# Antibody Fv edits against a thioredoxin-like fold protein

The target is a thioredoxin-like fold domain-containing protein from a Candidatus Saccharibacteria bacterium.

Target sequence, possibly a single domain: MKVIMLYRPDSEFARSSEQFVREFERRTGKAVEKINIDSPRGIELAQLYGVMSHPAFVATSDDGQFQKMWSGHPLPLIDELNAYADNKR

Starting Fv, numbered sequentially along each chain: VH: EVQLQESGPSLVKPSQTLSLTCSVTGDTITIYQPSWIRKFPGNKLEYMGYINAPGTTKYHPSLKSRISITRDTSKNQHYLQLSSVTTEDTATYYCANGRGDYWGEGTLVTVSA VL: DIVLTQSPATLSVTPGDSVSLSCRASQSVIIMLHWYQQKSHESPRLLIKYASTLESGIPSRFSGSGSGTDFTLSINSVETEDFGMYFCQQVLGNIRTFGGGTKLEIK

Computed backbone of the complex, before any changes:
């Protein structure tokens, strides 16, 4: 399974979101793909997953099927997110 | 290779519900954001709506009270229902994926008394 | 609604000519604009995605440019199979919209 984060890199939440991902990756050894929600890919994914607030974390199967989303604050717990992540950076 | 195929009646009477099925074969990737589009006489295209990955729907505002898009992921199918049709709903109906790179062949639906 | 205005409505050309088709959006769509071709009795075919990215299998004589509100589809050296309808589509909003189309026809 894969986890992606949709966020806005120039927002007031950007630094805390990036710090969260760094801490998650440090503690678990697993990667989270960071996607700018205002990029073409980010806009497409936000429509596909129904993302209404950022940052958002989306868990999918390896073929892209939706499993779970956490959007806005509070950020997900690391252990909760880890249950859906199975790749390394 | 991915293929989409519309099926359903070609003739519907006014006030009835138009019901169409889109069957997808070759790959399941196109079930992410299944979409319906119609082409009116006069070559005008209207994006009718979609169903997204969690199952939330978005519809064209002019159709909101009459349209339903649903899916059955186990059958790799999605469905269009349009209630209370009039002759103005006569069009060729297409199913497509959200990216727009796969389209069905289209099916002409005529609404006539 | 984001309204897309395509011009001209009809473009008459001789095979071998190079042409440009215009699409203007009522508000910025960034680069979230696609171009489709539709020939008689066929389904729409995606040509260009995200304003300028050529879809796999589309001949290189097609190209797209623009951002924001003004977009152009260019065909370098039109071939006989290129005649038909061309539509732009914005995909920025949840409710996507099409332009009214440009008919490319033989002169």
């Amino acid at each position: 399974m894969k986890v992606i984060m949709l966020y806005r890199p120039d927002s007031e939440f950007a630094r805390s979101s990036e710090q969260f991902v760094r801490e998650f990756e440090r503690r678990t050894g697993k990667a989270v793909e960071k996607i700018n929600i205002d990029s073409p890919r980010g806009i497409e994914l936000a429509q596909l997953y129904g993302v209404m607030s950022h940052p958002a974390f989306v868990a999918t199967s390896d073929d892209g099927q939706f499993q779970k989303m956490w959007s806005g604050h509070p950020l997900p717990l690391i252990d909760e997110l880890n249950a859906y992540a199975d790749n390394k950076r | 290779e991915v293929q989409l195929q519309e099926s359903g009646p070609s003739l519907v009477k006014p006030s009835q519900t138009l019901s169409l099925t889109c069957s997808v074969t070759g790959d399941t990737i196109t079930i992410y954001q299944p979409s319906w589009i119609r082409k009116f006489p006069g070559n005008k295209l209207e994006y009718m709506g979609y169903i997204n990955a969690p199952g939330t729907t978005k519809y064209h505002p002019s159709l909101k009270s009459r349209i339903s898009i649903t899916r059955d992921t186990s059958k790799n199918q999605h469905y269009l229902q349009l209630s209370s049709v009039t002759t103005e709903d006569t069009a060729t109906y297409y199913c497509a994926n959200g990216r727009g790179d796969y389209w069905g062949e289209g099916t002409l639906v005529t609404v006539s008394a | 609604d984001i309204v897309l205005t395509q011009s001209p409505a009809t473009l008459s050309v001789t095979p071998g000519d190079s042409v440009s088709l215009s699409c203007r959006a009522s508000q910025s769509v960034i680069i979230m604009l696609h171009w489709y071709q539709q020939k008689s009795h066929e389904s729409p075919r995606l040509l260009i995605k995200y304003a300028s990215t050529l879809e796999s299998g589309i001949p290189s004589r097609f190209s797209g440019s623009g951002s924001g509100t003004d977009f152009t589809l260019s065909i370098n050296s039109v071939e006989t199979e290129d005649f038909g309808m061309y539509f732009c589509q914005q995909v920025l909003g949840n409710i996507r919209t099409f332009g009214g189309g440009t008919k490319l026809e033989i002169k």

All structures and changes in binding described here are computed predictions, not measurements.

## 1. Heavy Ile29Gly

Heavy Ile29, in CDR-H1, has no lasting contact with the target. The edit is predicted to be very harmful, and the variant cannot be placed on the target with confidence. Contacts do not explain this, but swapping a hydrophobic side chain for flexible glycine may loosen the loop.

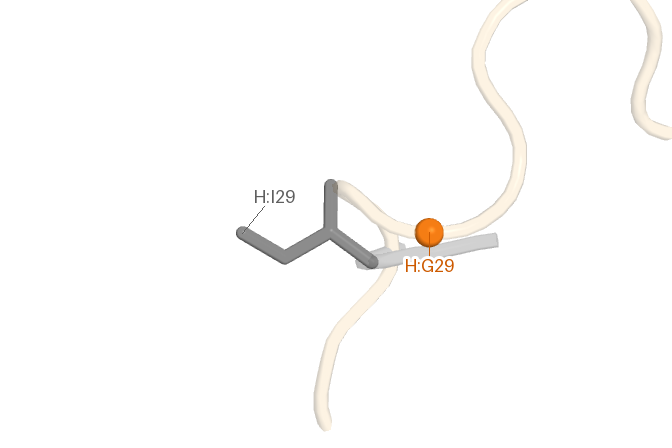
Heavy Ile29Gly overlaid on the parent pose, with the old side chain gray, the new residue orange and no target residue (blue in close-ups) near enough to draw. Only one of the repeated predictions is pictured each time, with dashes for its possible hydrogen bonds; the text counts only contacts that most of the models share.

## 2. Heavy Asn52Ser

In CDR-H2, heavy Asn52 rests against target Leu48. Predicted binding is greatly reduced, and no reliable complex emerges. Serine is still polar, but probably lacks the reach and shape that let the asparagine amide fit here.

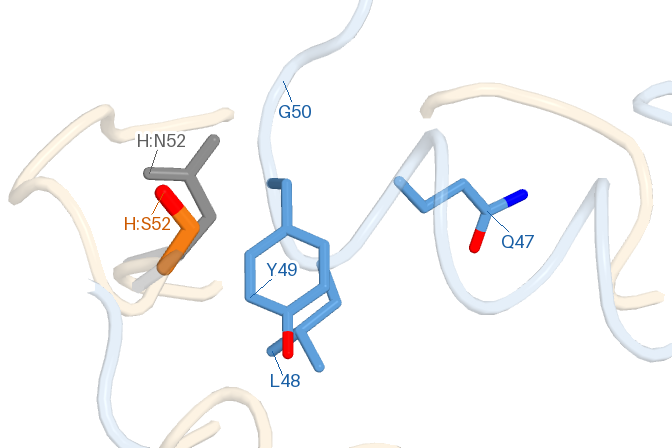
Heavy Asn52Ser overlaid on the parent pose, beside target Gln47, Leu48, Tyr49 and Gly50.

## 3. Light Met32Ile

Light Met32, in CDR-L1, lies against Pro40 and Ile43 on the target helix. This edit is predicted to be harmful, leaving the binding mode uncertain. Both residues are hydrophobic, so shape is the likely issue: flexible methionine can follow a surface that β-branched isoleucine may not.

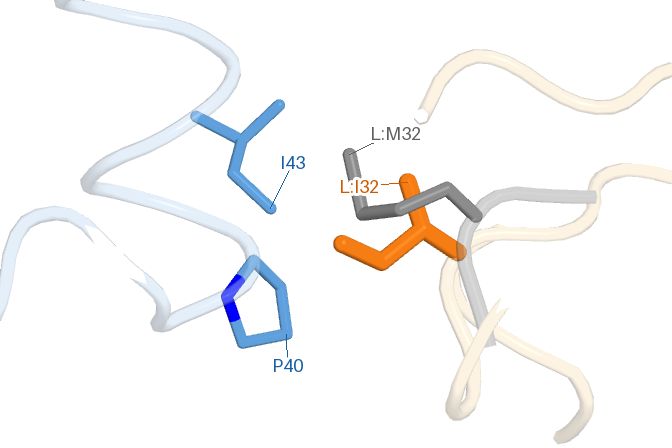
Light Met32Ile with target Pro40 and Ile43.

## 4. Heavy Asn52Leu + light Ile31Leu

Heavy Asn52 contacts target Leu48, while light Ile31, in CDR-L1, covers target Pro40. Together the edits leave predicted binding sharply reduced, with no dependable pose. Their effects cannot be separated, though the result fits the idea from step 2 that heavy position 52 needs asparagine's combination of size and polarity.

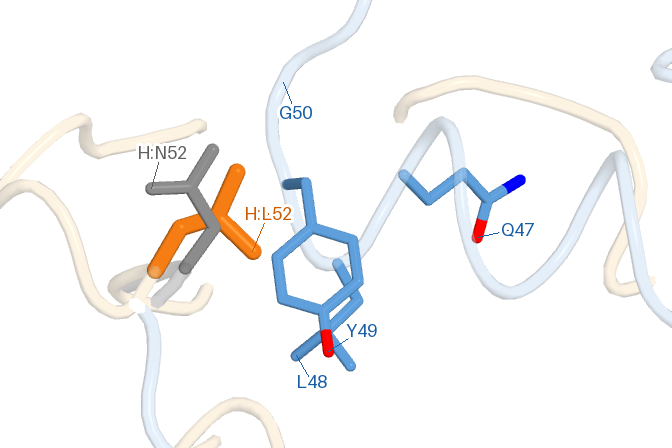
Heavy Asn52Leu overlaid on the parent pose, near target Gln47, Leu48, Tyr49 and Gly50.

## 5. Light Arg96Gly

Light Arg96, in CDR-L3, hydrogen-bonds to target Gln47. Predicted binding is reduced, and the model no longer settles on an orientation. Glycine has no side chain to offer the glutamine, and its flexibility may also unsettle the loop.

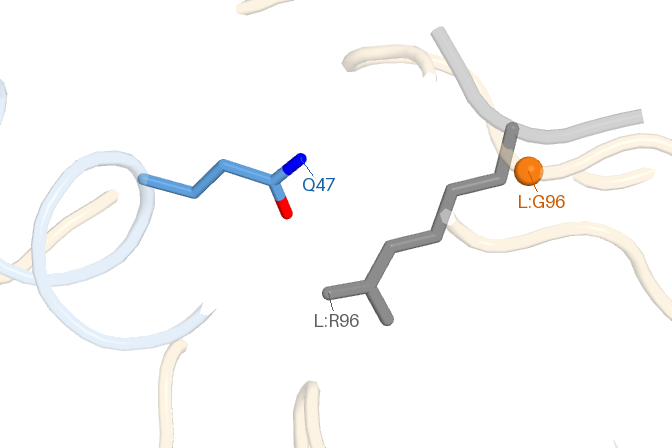
Light Arg96Gly with target Gln47.

## 6. Light Tyr50Met + light Arg96Gln

Light Tyr50, in CDR-L2, sits against target Pro40 and hydrogen-bonds to Glu44, while light Arg96 bonds to target Gln47. The pair is predicted to be harmful, and the variant's contacts cannot be read reliably. Methionine lacks tyrosine's ring and hydroxyl, and glutamine is shorter than arginine and uncharged. Either change could be responsible.

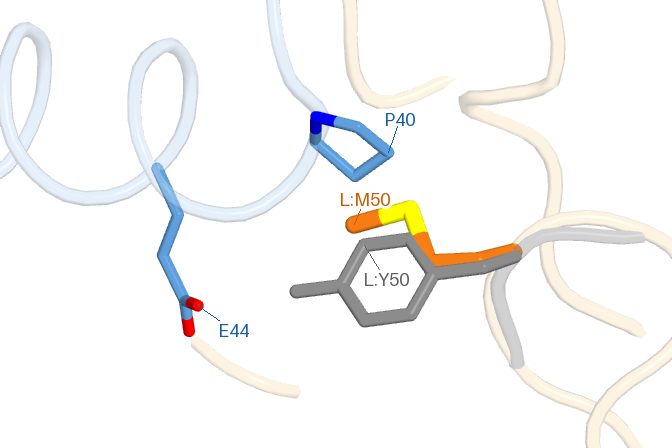
Light Tyr50Met overlaid on the parent pose, with target Pro40 and Glu44.

## 7. Light Val91Thr

Light Val91, in CDR-L3, uses its backbone to hydrogen-bond to target Gln47. Predicted binding is improved, and this variant becomes the parent sequence.

Thr91 keeps that bond, but the backbone bonds from light Leu92 and Gly93 to Gln47 disappear, so the contacts do not account for the gain. Threonine preserves valine's branched shape while adding a hydroxyl, which may suit these polar surroundings.

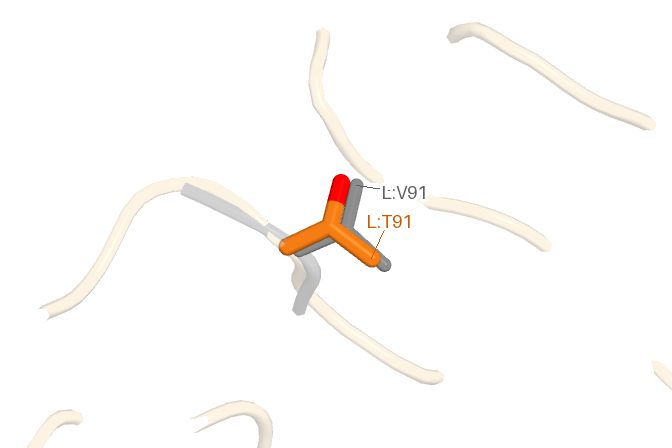
Light Val91Thr, with no target residue close enough to be drawn.

## 8. Heavy Tyr50His

Heavy Tyr50, in CDR-H2, only grazes target Gln47. The change is predicted to be harmful. His50 makes no persistent target contact, and heavy Ile31 loses its packing against target Gly64. The tyrosine may help position the heavy-chain loops, a role the smaller ring could fill less well.

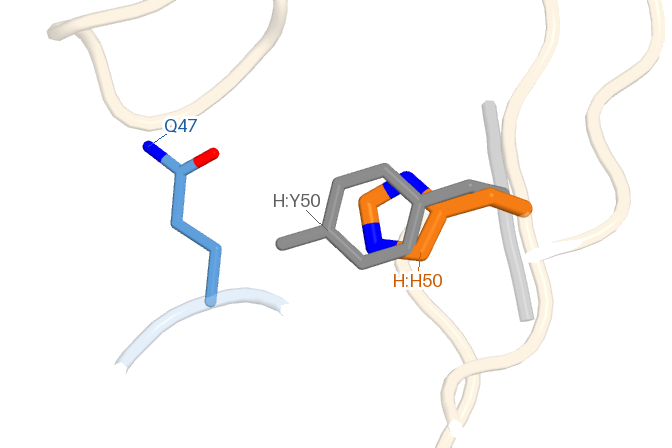
Heavy Tyr50His with target Gln47.

## 9. Heavy Pro54Val + light Leu92Arg

Heavy Pro54, in CDR-H2, nestles against target Tyr49 and Phe66, and light Leu92, in CDR-L3, meets target Ile43. Predicted binding is severely reduced, and no convincing complex forms in the model. Valine gives up a rigid ring that suits aromatic neighbors, while arginine brings charge to a hydrophobic contact. Either could explain the loss.

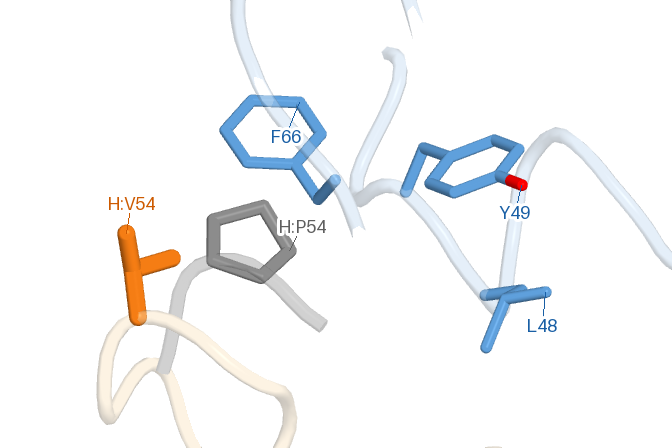
Heavy Pro54Val overlaid on the parent pose, with target Leu48, Tyr49 and Phe66.

## 10. Heavy Tyr50Phe + heavy Pro54Leu

Heavy Tyr50 brushes target Gln47, and heavy Pro54 contacts target Tyr49 and Phe66. This combination is predicted to be very harmful, with the pose left unresolved. As in step 9, a large loss accompanies removal of the proline, which may shape the CDR-H2 turn. Neither step isolates it, however, and the missing tyrosine hydroxyl could also matter.

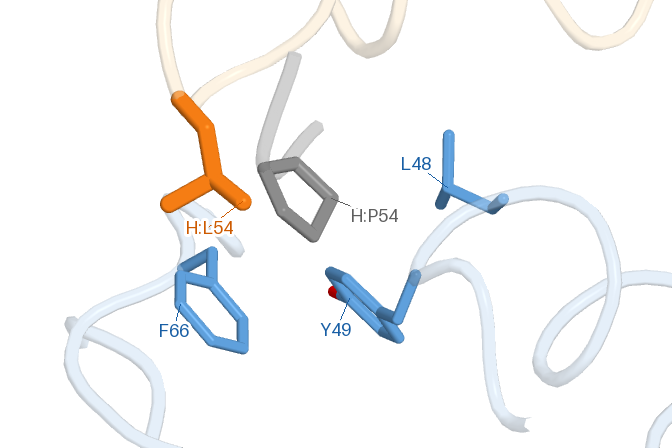
Heavy Pro54Leu with target Leu48, Tyr49 and Phe66.

## 11. Heavy Ile31Thr

In the parent sequence, heavy Ile31 of CDR-H1 leans on the target loop at Gly64 and Gln65. Predicted binding is strongly reduced, and the Fv has no trustworthy placement. Threonine keeps the branching but is smaller and more polar, suggesting that hydrophobic bulk matters here.

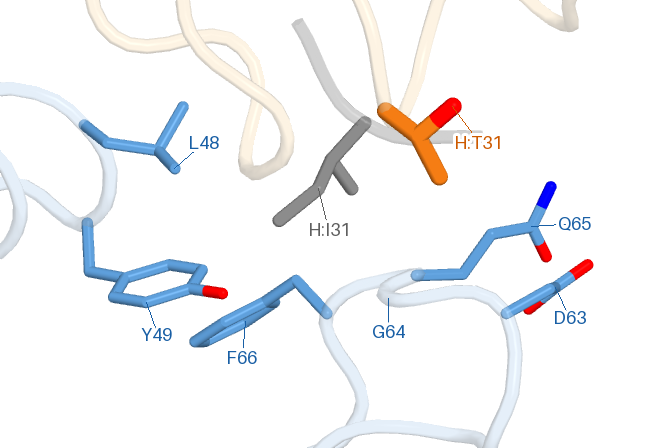
Heavy Ile31Thr overlaid on the parent pose, near target Leu48, Tyr49 and the Asp63–Phe66 loop.

## 12. Light Glu55Met + light Asn94Ser

Neither light Glu55, in CDR-L2, nor light Asn94, in CDR-L3, is in steady contact with the target. The pair is predicted to be helpful, and both edits join the parent sequence.

Met55 still makes no lasting contact, and Ser94 just reaches target Gln47. Elsewhere, light framework Lys49 gains a salt bridge to target Glu44, and light Leu92 recovers its backbone bond to Gln47. Removing a negative charge may free Lys49 to pair with the target, and serine may let CDR-L3 settle, but neither edit can be credited alone.

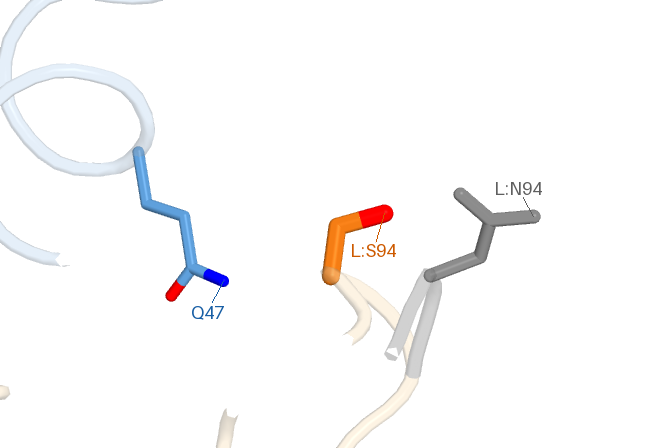
Light Asn94Ser with target Gln47.

## 13. Heavy Thr56Gln

Heavy Thr56, in CDR-H2, has no regular partner on the target. With glutamine, predicted binding is improved, and the edit is carried into the parent sequence. Gln56 makes faint contact with target Gly50, while heavy Ala53 loses its contact with target Phe66. A longer polar side chain may suit this edge of the interface, though the contacts explain little.

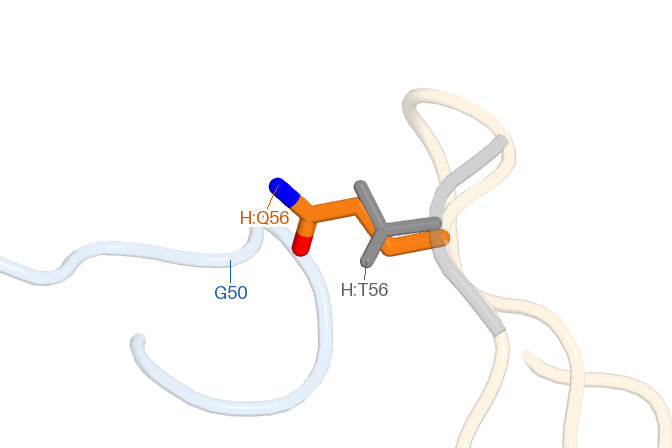
Heavy Thr56Gln with target Gly50.

## 14. Light Tyr50Arg

Light Tyr50 now packs against both target Pro40 and Glu44 and hydrogen-bonds to the latter. The edit is predicted to be highly harmful, and no clear binding mode remains. Arginine could in principle pair with Glu44, but light Lys49 and heavy Arg99 already do. More positive charge probably cannot make up for the lost ring.

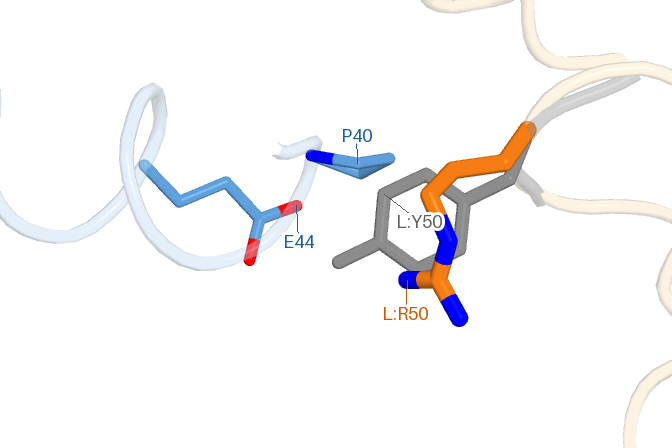
Light Tyr50Arg overlaid on the parent pose, with target Pro40 and Glu44.

## 15. Heavy Tyr32Phe + heavy Tyr50Arg

Heavy Tyr32, in CDR-H1, contacts target Leu48 and Gly64, while heavy Tyr50 skims target Gln47. Predicted binding is reduced. Phe32 holds no steady contact, Arg50 remains marginal against Gln47, and light Gly93 loses a backbone bond to Gln47 that the parent sequence has regained. The hydroxyl of Tyr32 may help seat its ring, but the arginine could equally be disturbing nearby loops.

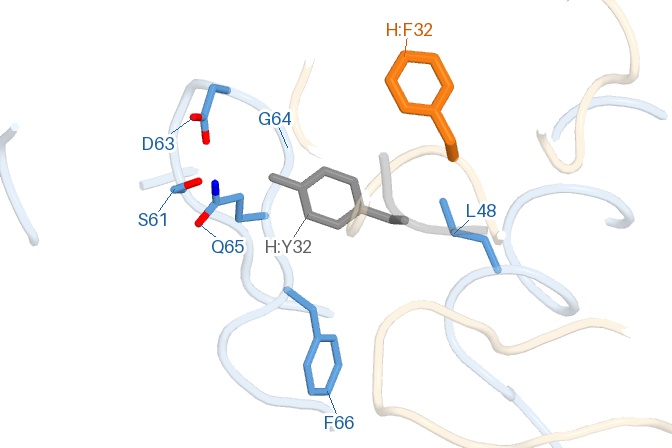
Heavy Tyr32Phe with target Leu48, Ser61 and the Asp63–Phe66 loop.

## 16. Light Tyr50Val

Light Tyr50 spans target Pro40 and Glu44, with a hydrogen bond to the glutamate. Valine is predicted to be very harmful, and the complex is no longer modelled with confidence. Taken with methionine and arginine, this suggests that neither hydrophobicity nor charge alone replaces a flat ring with a hydrogen-bonding tip.

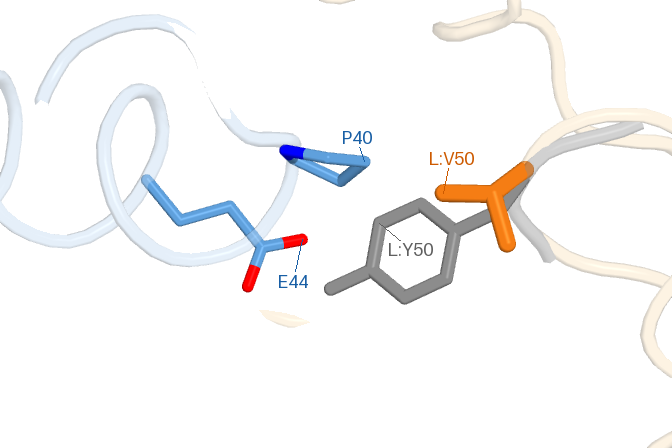
Light Tyr50Val overlaid on the parent pose, with target Pro40 and Glu44.

## The resulting design

The best design overall comes from step 13 and carries heavy Thr56Gln + light Glu55Met + light Val91Thr + light Asn94Ser. Its predicted binding is greatly improved over the start, and its interface is modelled with moderate confidence.

Final sequence: VH: EVQLQESGPSLVKPSQTLSLTCSVTGDTITIYQPSWIRKFPGNKLEYMGYINAPGQTKYHPSLKSRISITRDTSKNQHYLQLSSVTTEDTATYYCANGRGDYWGEGTLVTVSA VL: DIVLTQSPATLSVTPGDSVSLSCRASQSVIIMLHWYQQKSHESPRLLIKYASTLMSGIPSRFSGSGSGTDFTLSINSVETEDFGMYFCQQTLGSIRTFGGGTKLEIK

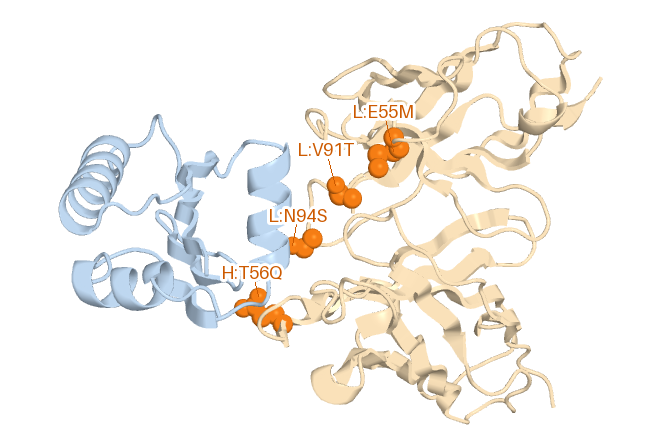
The final complex, with the target pale blue, the binder pale orange and side chains that differ from the start as orange spheres.

## What the predictions favor

On the target helix, the predictions favor hydrophobic cover for Pro40 and Ile43, supplied by light Ile31, Met32 and Leu92, with unbranched methionine preferred to isoleucine at 32. Target Glu44 takes a hydrogen bond from light Tyr50 and salt bridges from light Lys49 and heavy Arg99. Target Gln47 is a polar hub, bonding to light Arg96 and the backbone of light residues 91–93, while its own backbone bonds to heavy Asn52.

Target Leu48 is surrounded by heavy Tyr32, Gln33, Asn52 and Ala53, the last adding a backbone-to-backbone bond. Compact heavy Pro54 fits against target Tyr49 and Phe66, and heavy position 31 favors isoleucine over threonine.

The predictions argue against replacing light Tyr50, light Arg96, heavy Asn52 or heavy Tyr50, and against glycine at heavy 29. Heavy Pro54 and Tyr32 also look worth keeping, on evidence from paired edits only. The predicted gains come from positions whose side chains make little direct contact, so the favored approach is to adjust polarity and charge around the interface while preserving its close-fitting side chains.